Designing a nanobody against a Winogradskyella heavy-metal-associated domain

The target is a heavy-metal-associated domain-containing protein from Winogradskyella.

Target sequence: MSLISNKVVPGKEGQVFGTNAKLSKDLEKIRQKILTVPGVNHVTINEHVFPRELKVCTDCLVELKAIEDVVIPLGFHVVPKEAFDF

Starting nanobody, numbered sequentially along the chain: QVQLQESGGGLVQPGGSLRLSCTASESIFSFDVVGWYRQISGKERELVARIYTDDGSTDYSDSVKGRFTITRDNTKNTVYLQMNSLKRGDTAVYYCNAFKLGRGSVRNIWGQGTQVTVSS

Predicted starting complex, target first:
């Protein structure tokens, strides 16, 4: 659990997001854009699950909206994994 | 509100075949992914197959690969699951699922399920 009050909590654990992006090339574009968000220090991709996942680690509190907003122009969404129920 | 309706379940002998259908009250292809899940009695619901609506690519669980095929018919707003070489272990309630991510949101819609029973 890496969220408090709609912000990503800093630390090694990170916050996992699901995405509707499927292809490796699109996931890499998303990863690179999330890395531009101030406070984000590391992003990893898991493309072997559904939905595909990105784990975002930060150095400080980072707004969820800031992460979501850089992804939307690429034509995709990212949503915290806790919002999914399969 | 979107509703999903499954049909085509029933009783079949081992080695037999069935085709399940899933239809929706709105365009099912407006979702990102449509899929079939099943719940074997006493177990958690598990993936069977999914189809991505943008390009028609598919994923299957290992337990059904080579035996089941998910397909779509855009003109009938329907997704199918063709189940061949059925085994007793395929006995379950089969659920249709439609999934879409949006800005800060998840749409995750389930049907009521259709029973498939494989028995001699």
């Amino acid at each position: 659990m890496s969220l408090i009050s709609n912000k990503v909590v800093p630390g090694k654990e990170g916050q996992v997001f699901g995405t509707n992006a499927k292809l490796s090339k699109d996931l890499e574009k998303i990863r690179q854009k999330i890395l531009t968000v101030p406070g984000v220090n590391h992003v990893t991709i898991n493309e072997h699950v559904f939905p595909r996942e990105l784990k975002v680690c930060t150095d400080c509190l980072v707004e969820l909206k800031a992460i979501e907003d850089v992804v939307i122009p690429l034509g995709f969404h990212v949503v915290p994994k806790e919002a999914f129920d399969f | 509100q979107v509703q999903l309706q499954e049909s085509g379940g029933g009783l079949v002998q081992p080695g037999g075949s069935l085709r399940l259908s899933c239809t929706a009250s709105e365009s099912i292809f407006s979702f990102d992914v449509v899929g079939w899940y099943r719940q074997i009695s006493g177990k958690e619901r598990e993936l069977v197959a999914r189809i991505y609506t943008d390009d028609g690519s598919t994923d299957y669980s290992d337990s059904v690969k080579g035996r089941f095929t998910i397909t779509r018919d855009n003109t009938k707003n329907t997704v199918y699951l063709q189940m061949n070489s059925l085994k007793r272990g395929d006995t379950a309630v089969y659920y249709c699922n439609a999934f879409k991510l949006g800005r800060g949101s998840v749409r995750n819609i389930w049907g009521q399920g259709t029973q498939v029973t494989v028995s001699s």

All structures and binding outcomes here are computer predictions, and none has been measured.

1. The first mutant combines L101→I, G102→R and V106→A in CDR3. L101 rests on the target's T19, N20, V79 and F84, G102 grazes H77 and V79, and V106 covers V79, A83 and F84. Predicted affinity decreases, so the starting design remains the baseline. R102 reaches H77, but I101 trades N20 and F84 for P51 and H77, and A106 keeps only F84. Thinner hydrophobic coverage may be the cost.

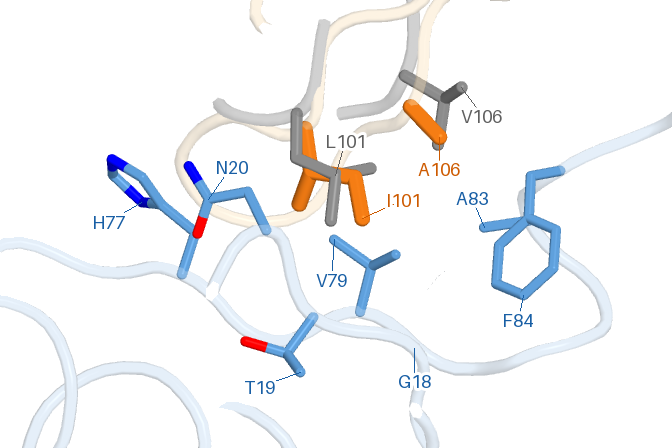
L101→I and V106→A near target V79, A83 and F84, with old side chains gray, new ones orange and target residues blue. In every panel, a dashed line is a polar contact in that particular model; only those that persist from model to model count as bonds in the text.

2. Y52→F alters a CDR2 residue lying against target K22 and F50, while G104→Y and S105→L alter CDR3 residues that skim V79 and, for G104, E68. The combination is expected to hurt badly. F52 keeps its neighbors and Y104 meets E68, while the binder's D32 loses its hydrogen bond to N20. These contacts do little to explain so large a drop.

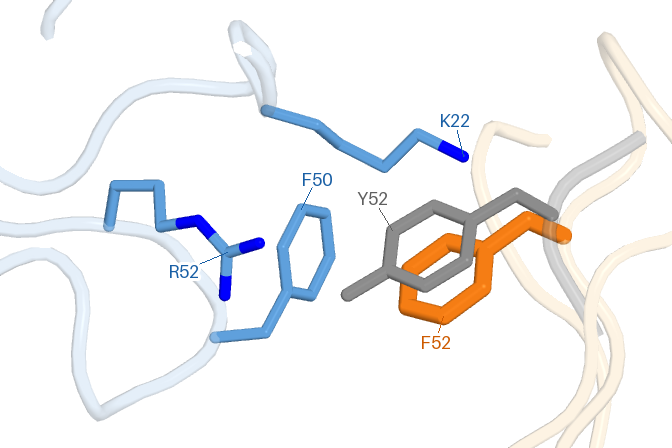
Y52→F beside target K22, F50 and R52.

3. G102→R comes alone, replacing the glycine that brushes target H77 and V79. This mutant is predicted to bind more tightly and becomes the baseline. The arginine leans on H77, and neighboring L101 picks up G18, P51 and H77, though D32's bond to N20 is lost. The benefit may come from a better-seated loop.

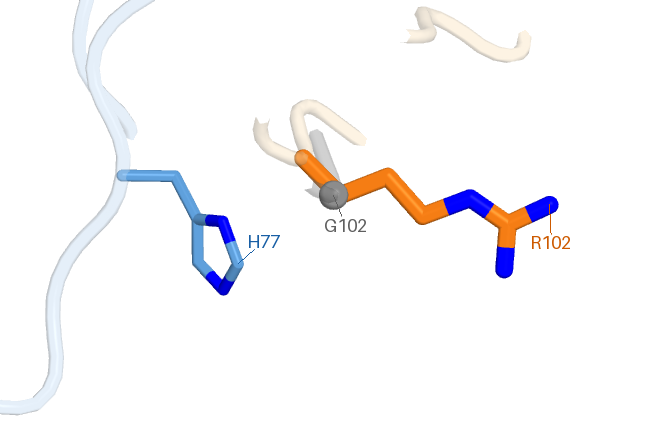
G102→R beside target H77.

4. S57→Y replaces a CDR2 hydrogen bond partner of target K22, and N108→Y replaces a CDR3 residue that bonds to the D85 backbone and touches F86. Predicted affinity falls sharply. Y57 contacts K22 without the bond, and Y108 lies along F84, D85 and F86. Elsewhere, L101 and R102 give up contacts and the binder's R50 nears the target's like-charged R52, suggesting an unfavorable shift in position.

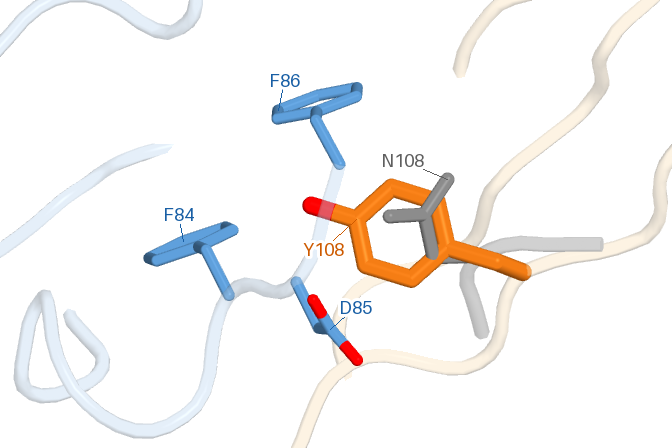
N108→Y with target F84, D85 and F86.

5. This mutant carries V33→T, L101→M and R103→P. V33, in CDR1, touches target F50, and L101 spans G18, T19, P51, H77 and V79. R103 forms salt bridges with E68 and D69 and a backbone bond to H77, but sits near positive K65. Predicted affinity increases, and all three enter the baseline. T33 keeps F50, flexible M101 adds N20, and P103 rests on H77, which R102 releases. Proline may stiffen the loop and relieve repulsion enough to offset the lost salt bridges, though no replacement is isolated.

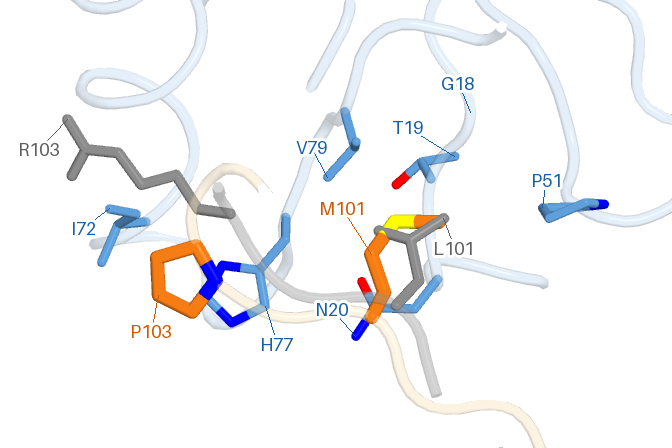
L101→M and R103→P among target T19, N20, P51, I72, H77 and V79.

6. V106→A and N108→Y now appear together. V106 contacts target V79 and F84, and N108 bonds to the D85 backbone. The pair is expected to help and is carried forward. A106 keeps both neighbors, Y108 nestles against F50, F84 and F86, and both form backbone-to-backbone hydrogen bonds with D85. A small side chain may let the chains approach while tyrosine joins the aromatic cluster. Both appeared in earlier setbacks, so context seems to matter.

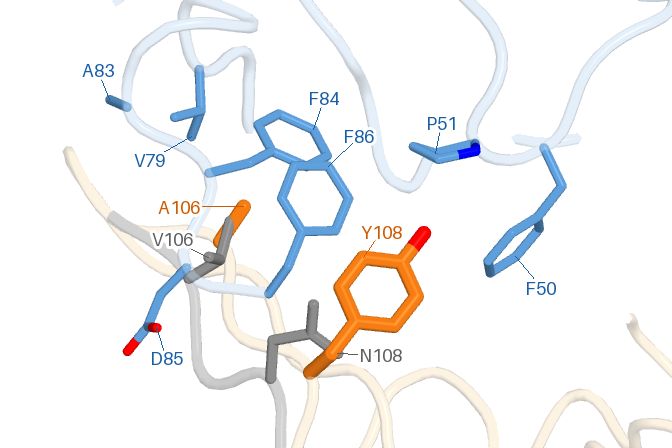
V106→A and Y108 replacing N108, with target F50, V79, F84, D85 and F86.

7. Y52→S, F99→M and Y108→R replace three rings around target F50. Y52 also touches K22, CDR3's F99 touches P51 and F84, and Y108 touches F84 and F86. Binding is predicted to be far weaker. No reliable complex emerges, so lost aromatic packing is only a plausible explanation.

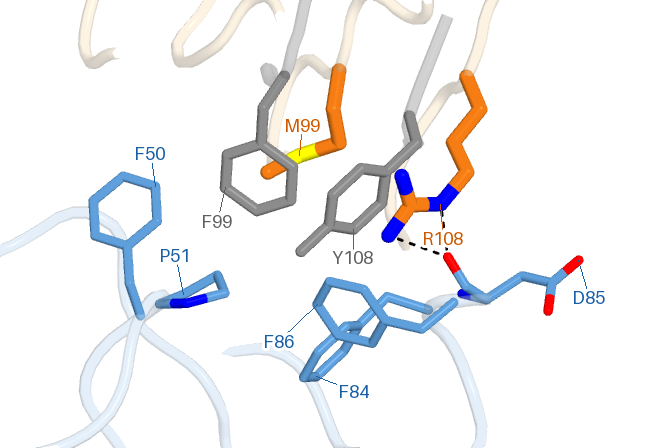
Y108→R and F99→M near target F50, P51, F84 and F86.

8. The replacements are S105→N, R107→K and Y108→W. S105 skims target V79, R107 forms a salt bridge with D85, and Y108 sits among the phenylalanines. Predicted affinity is essentially unchanged, and the baseline stays. N105 remains peripheral, and K107 touches D85 without the bridge. W108 swaps F50 for P51 but retains F84, F86 and the backbone bond, suggesting that another large ring can serve.

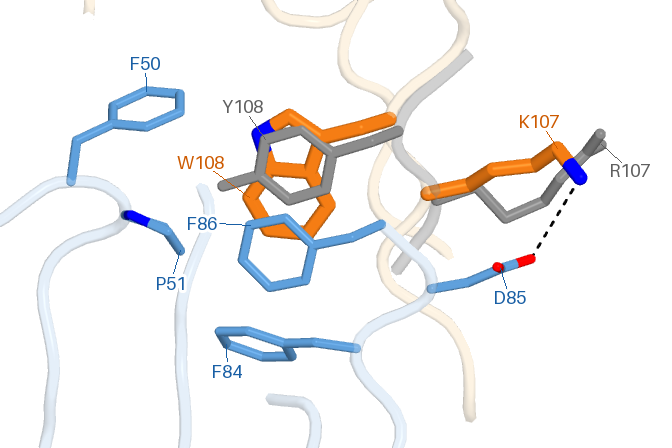
Y108→W and R107→K near target P51, F84, D85 and F86.

9. Y52→S, D55→Y and S57→Y remodel CDR2, where the original residues hold target K22 by packing, a salt bridge and a hydrogen bond, respectively. Expected affinity drops steeply. S52 keeps K22 but loses F50, Y55 finds no stable partner, and Y57 moves to L23. Dismantling the polar grip on the lysine probably contributes.

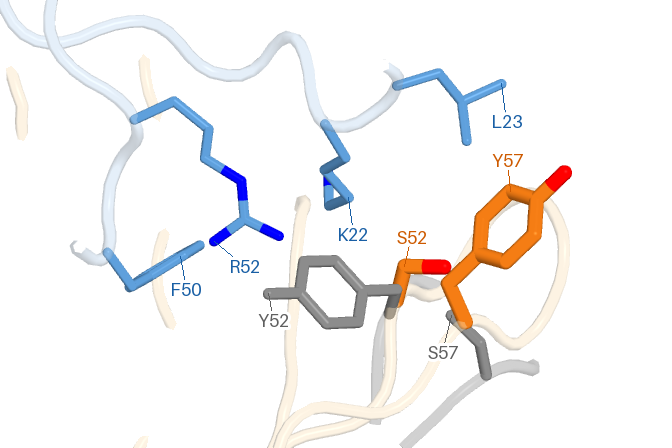
Y52→S and S57→Y with target K22, L23, F50 and R52.

10. Y52→R changes the ring between target K22 and F50, while R102→M and S105→A change residues that only graze the target around V79. The mutant is predicted to bind much more weakly. M102 and A105 remain marginal. The new arginine leaves F50 and puts a positive charge beside K22, a likely source of repulsion.

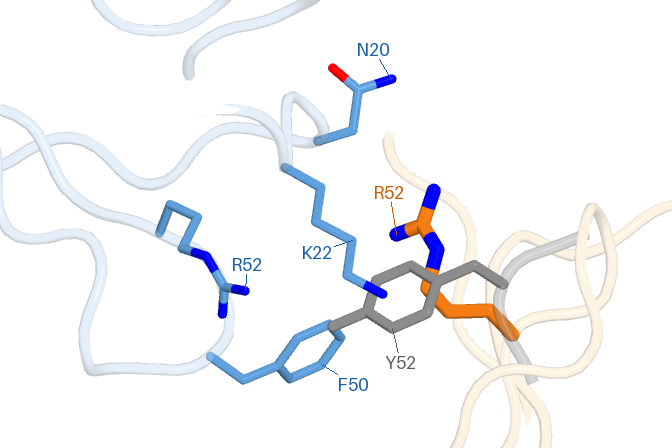
Y52→R near target N20, K22, F50 and R52.

11. T33→S, R50→T and Y108→N replace residues that all touch target F50, with Y108 also engaging F84, D85 and F86. These replacements are expected to hurt. S33 and T50 still reach F50, but N108 only brushes F84 and F86 and lacks the backbone bond, making it the likeliest cause.

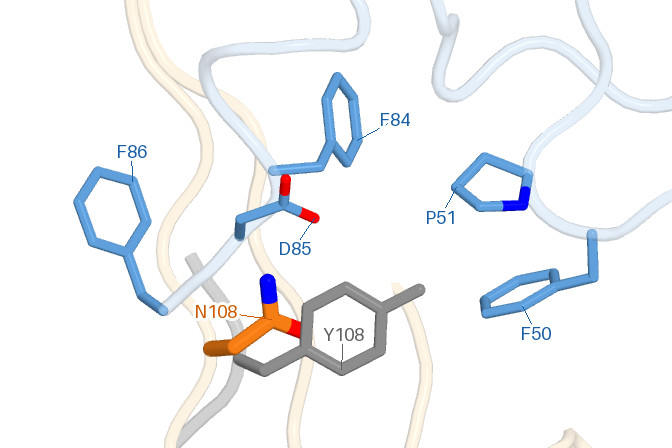
Y108→N beside target F50, F84, D85 and F86.

12. Next come R50→P, F99→V and S105→T. The binder's R50 lies against target F50, F99 against F50, P51 and F84, and S105 lightly against V79. Predicted affinity decreases greatly, with no dependable placement on the target. Proline could distort the strand leading into CDR2, and valine may be too short to replace the ring.

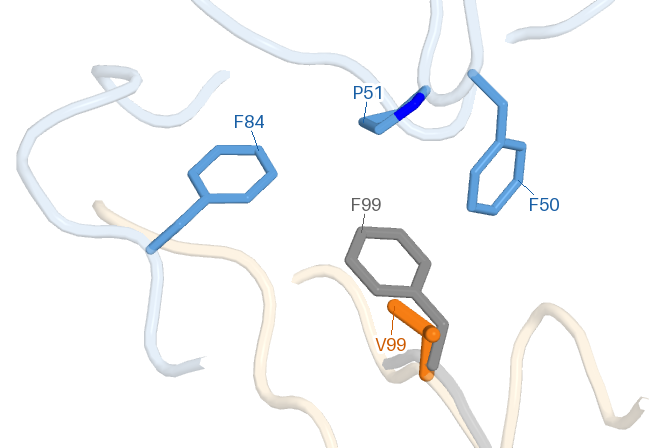
F99→V near target F50, P51 and F84, with the mutant overlaid on the baseline's pose.

13. D55→E lengthens the acid paired with target K22, and A106→K enlarges the residue tucked against V79 and F84 and bonded to D85. A large loss of affinity is predicted. E55 only grazes K22, and K106 gives up the packing and backbone bond, merely brushing D85. Although both charges look complementary, fit seems to matter more.

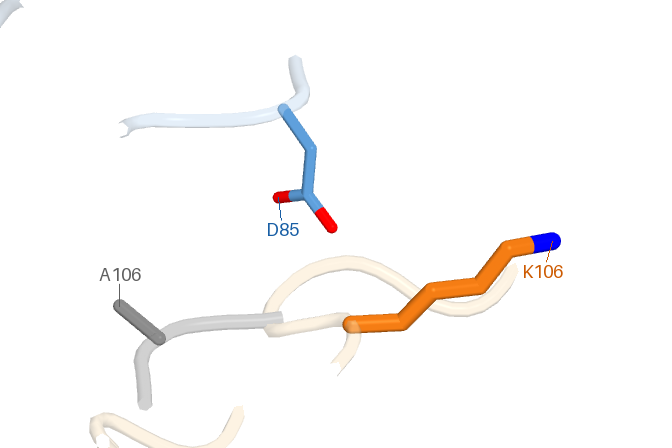
A106→K beside target D85, with the baseline binder overlaid on the new pose.

14. This mutant has D54→Q, D55→P and Y108→G. D54 skims target K22, D55 pairs with it, and Y108 fills the phenylalanine cluster. It is predicted to bind more weakly. Q54 and P55 make no lasting contacts, and G108 keeps only the backbone bond to D85. The binder's T58 and D59 take up K22, perhaps cushioning the loss.

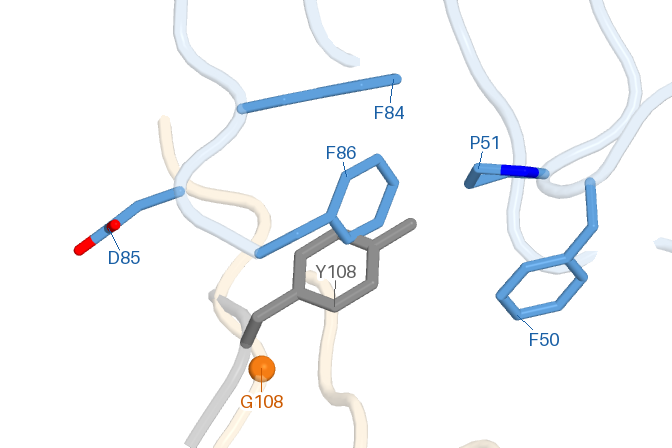
Y108→G with target F50, F84, D85 and F86.

15. Y52→L replaces the ring on target K22 and F50, and R102→I replaces a residue just brushing H77 and V79. The pair is expected to hurt severely. The modelled complex is too uncertain to interpret, though hydrophobicity alone may not suffice at position 52.

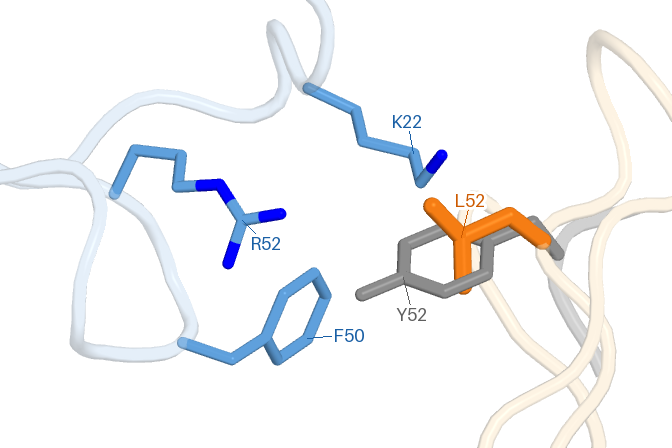
Y52→L near target K22, F50 and R52.

16. R50→T, by itself, shortens a binder side chain resting on target F50. Predicted binding holds about level, and the baseline is kept. T50 still touches F50, and the binder's L47 joins it as F99 and Y108 lose that contact. The binder's D59 also pairs with target R52. Gains and losses appear to balance.

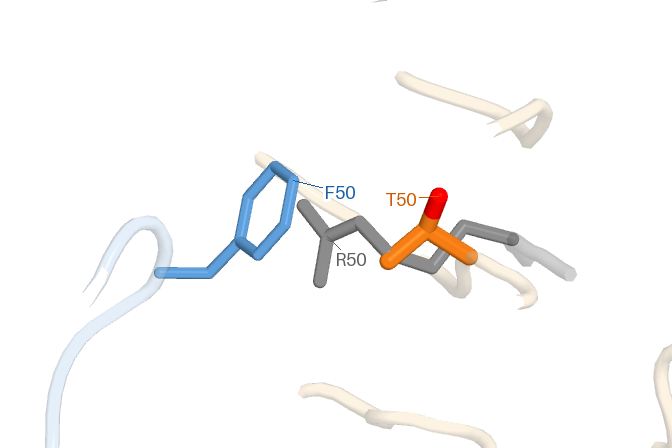
The binder's R50→T beside target F50.

17. D55→N neutralizes the partner of target K22, and Y108→R puts a charge in place of the ring on F50, F84 and F86. Predicted affinity plunges. N55 disengages, although the binder's D59 pairs with K22 instead. R108 makes only glancing contacts and loses the D85 backbone bond, suggesting a poor match to this nonpolar patch.

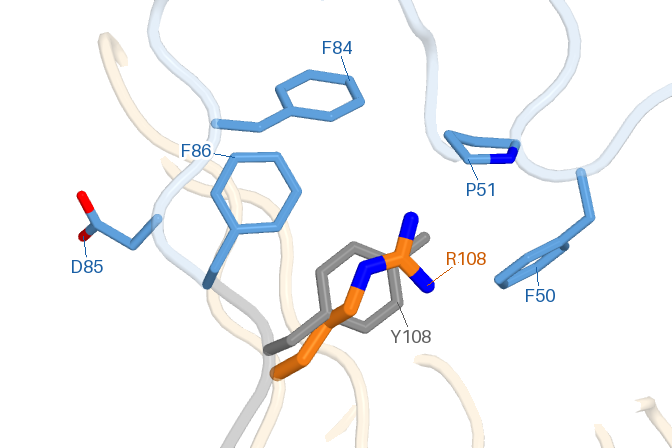
Y108→R among target F50, P51, F84, D85 and F86.

18. Y52→A trims the side chain on target K22 and F50, and R107→H replaces the salt bridge partner of D85. Much weaker binding is predicted. H107 still hydrogen bonds to D85, whereas A52 loses F50 and scarcely reaches K22. Since mutant 8 tolerates losing that bridge, the missing tyrosine is the stronger suspect.

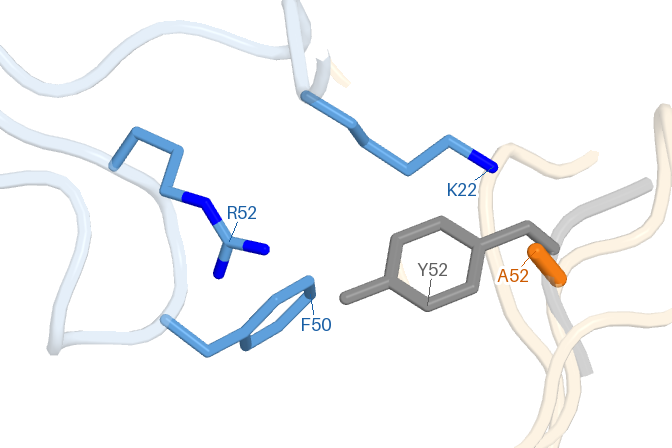
Y52→A with target K22, F50 and R52.

19. Y52→E, D55→G and Y108→S replace the ring on target K22 and F50, the acid paired with K22, and the ring in the phenylalanine cluster. Expected affinity decreases dramatically. No trustworthy arrangement is found, plausibly because CDR2 and CDR3 lose anchors together.

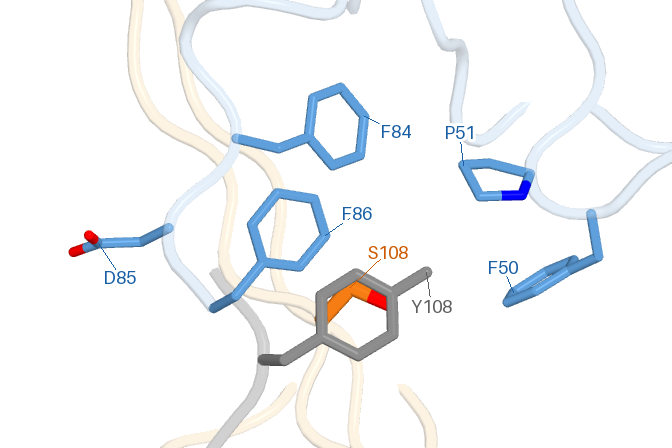
Y108→S near target F50, F84, D85 and F86.

The best design is mutant 6, predicted to bind far more tightly than the start, with a confidently modelled interface. It carries V33→T, L101→M, G102→R, R103→P, V106→A and N108→Y.

Final sequence: QVQLQESGGGLVQPGGSLRLSCTASESIFSFDTVGWYRQISGKERELVARIYTDDGSTDYSDSVKGRFTITRDNTKNTVYLQMNSLKRGDTAVYYCNAFKMRPGSARYIWGQGTQVTVSS

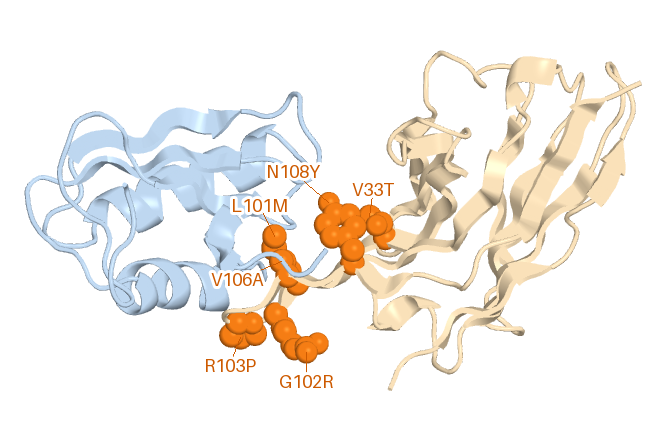
The final complex, with the target pale blue, the binder pale orange and side chains that differ from the start as orange spheres.

The predictions favor a binder that meets the target's F50, P51, F84 and F86 with rings: F99 and a tyrosine, or possibly tryptophan, at 108. A small residue at 106 suits the close backbone pairing with target D85. Flexible M101 covers the surface from G18 to N20 and across H77 and V79, while P103 rests on I72 and H77. Arginine at 102 is the only replacement predicted to help on its own, although it ends up with little direct contact.

In CDR2, the predictions favor Y52 between target K22 and F50, with a short acid at 55 and a small polar residue at 57 holding the lysine. Every mutant that changes 52, 55 or 57 fares worse, though each carries other replacements too. Binder position 50 tolerates threonine, and the salt bridge from 107 appears dispensable. The changes to avoid are stripping the aromatic rings, placing positive charge beside target K22, crowding position 106, and putting small or charged side chains at 108.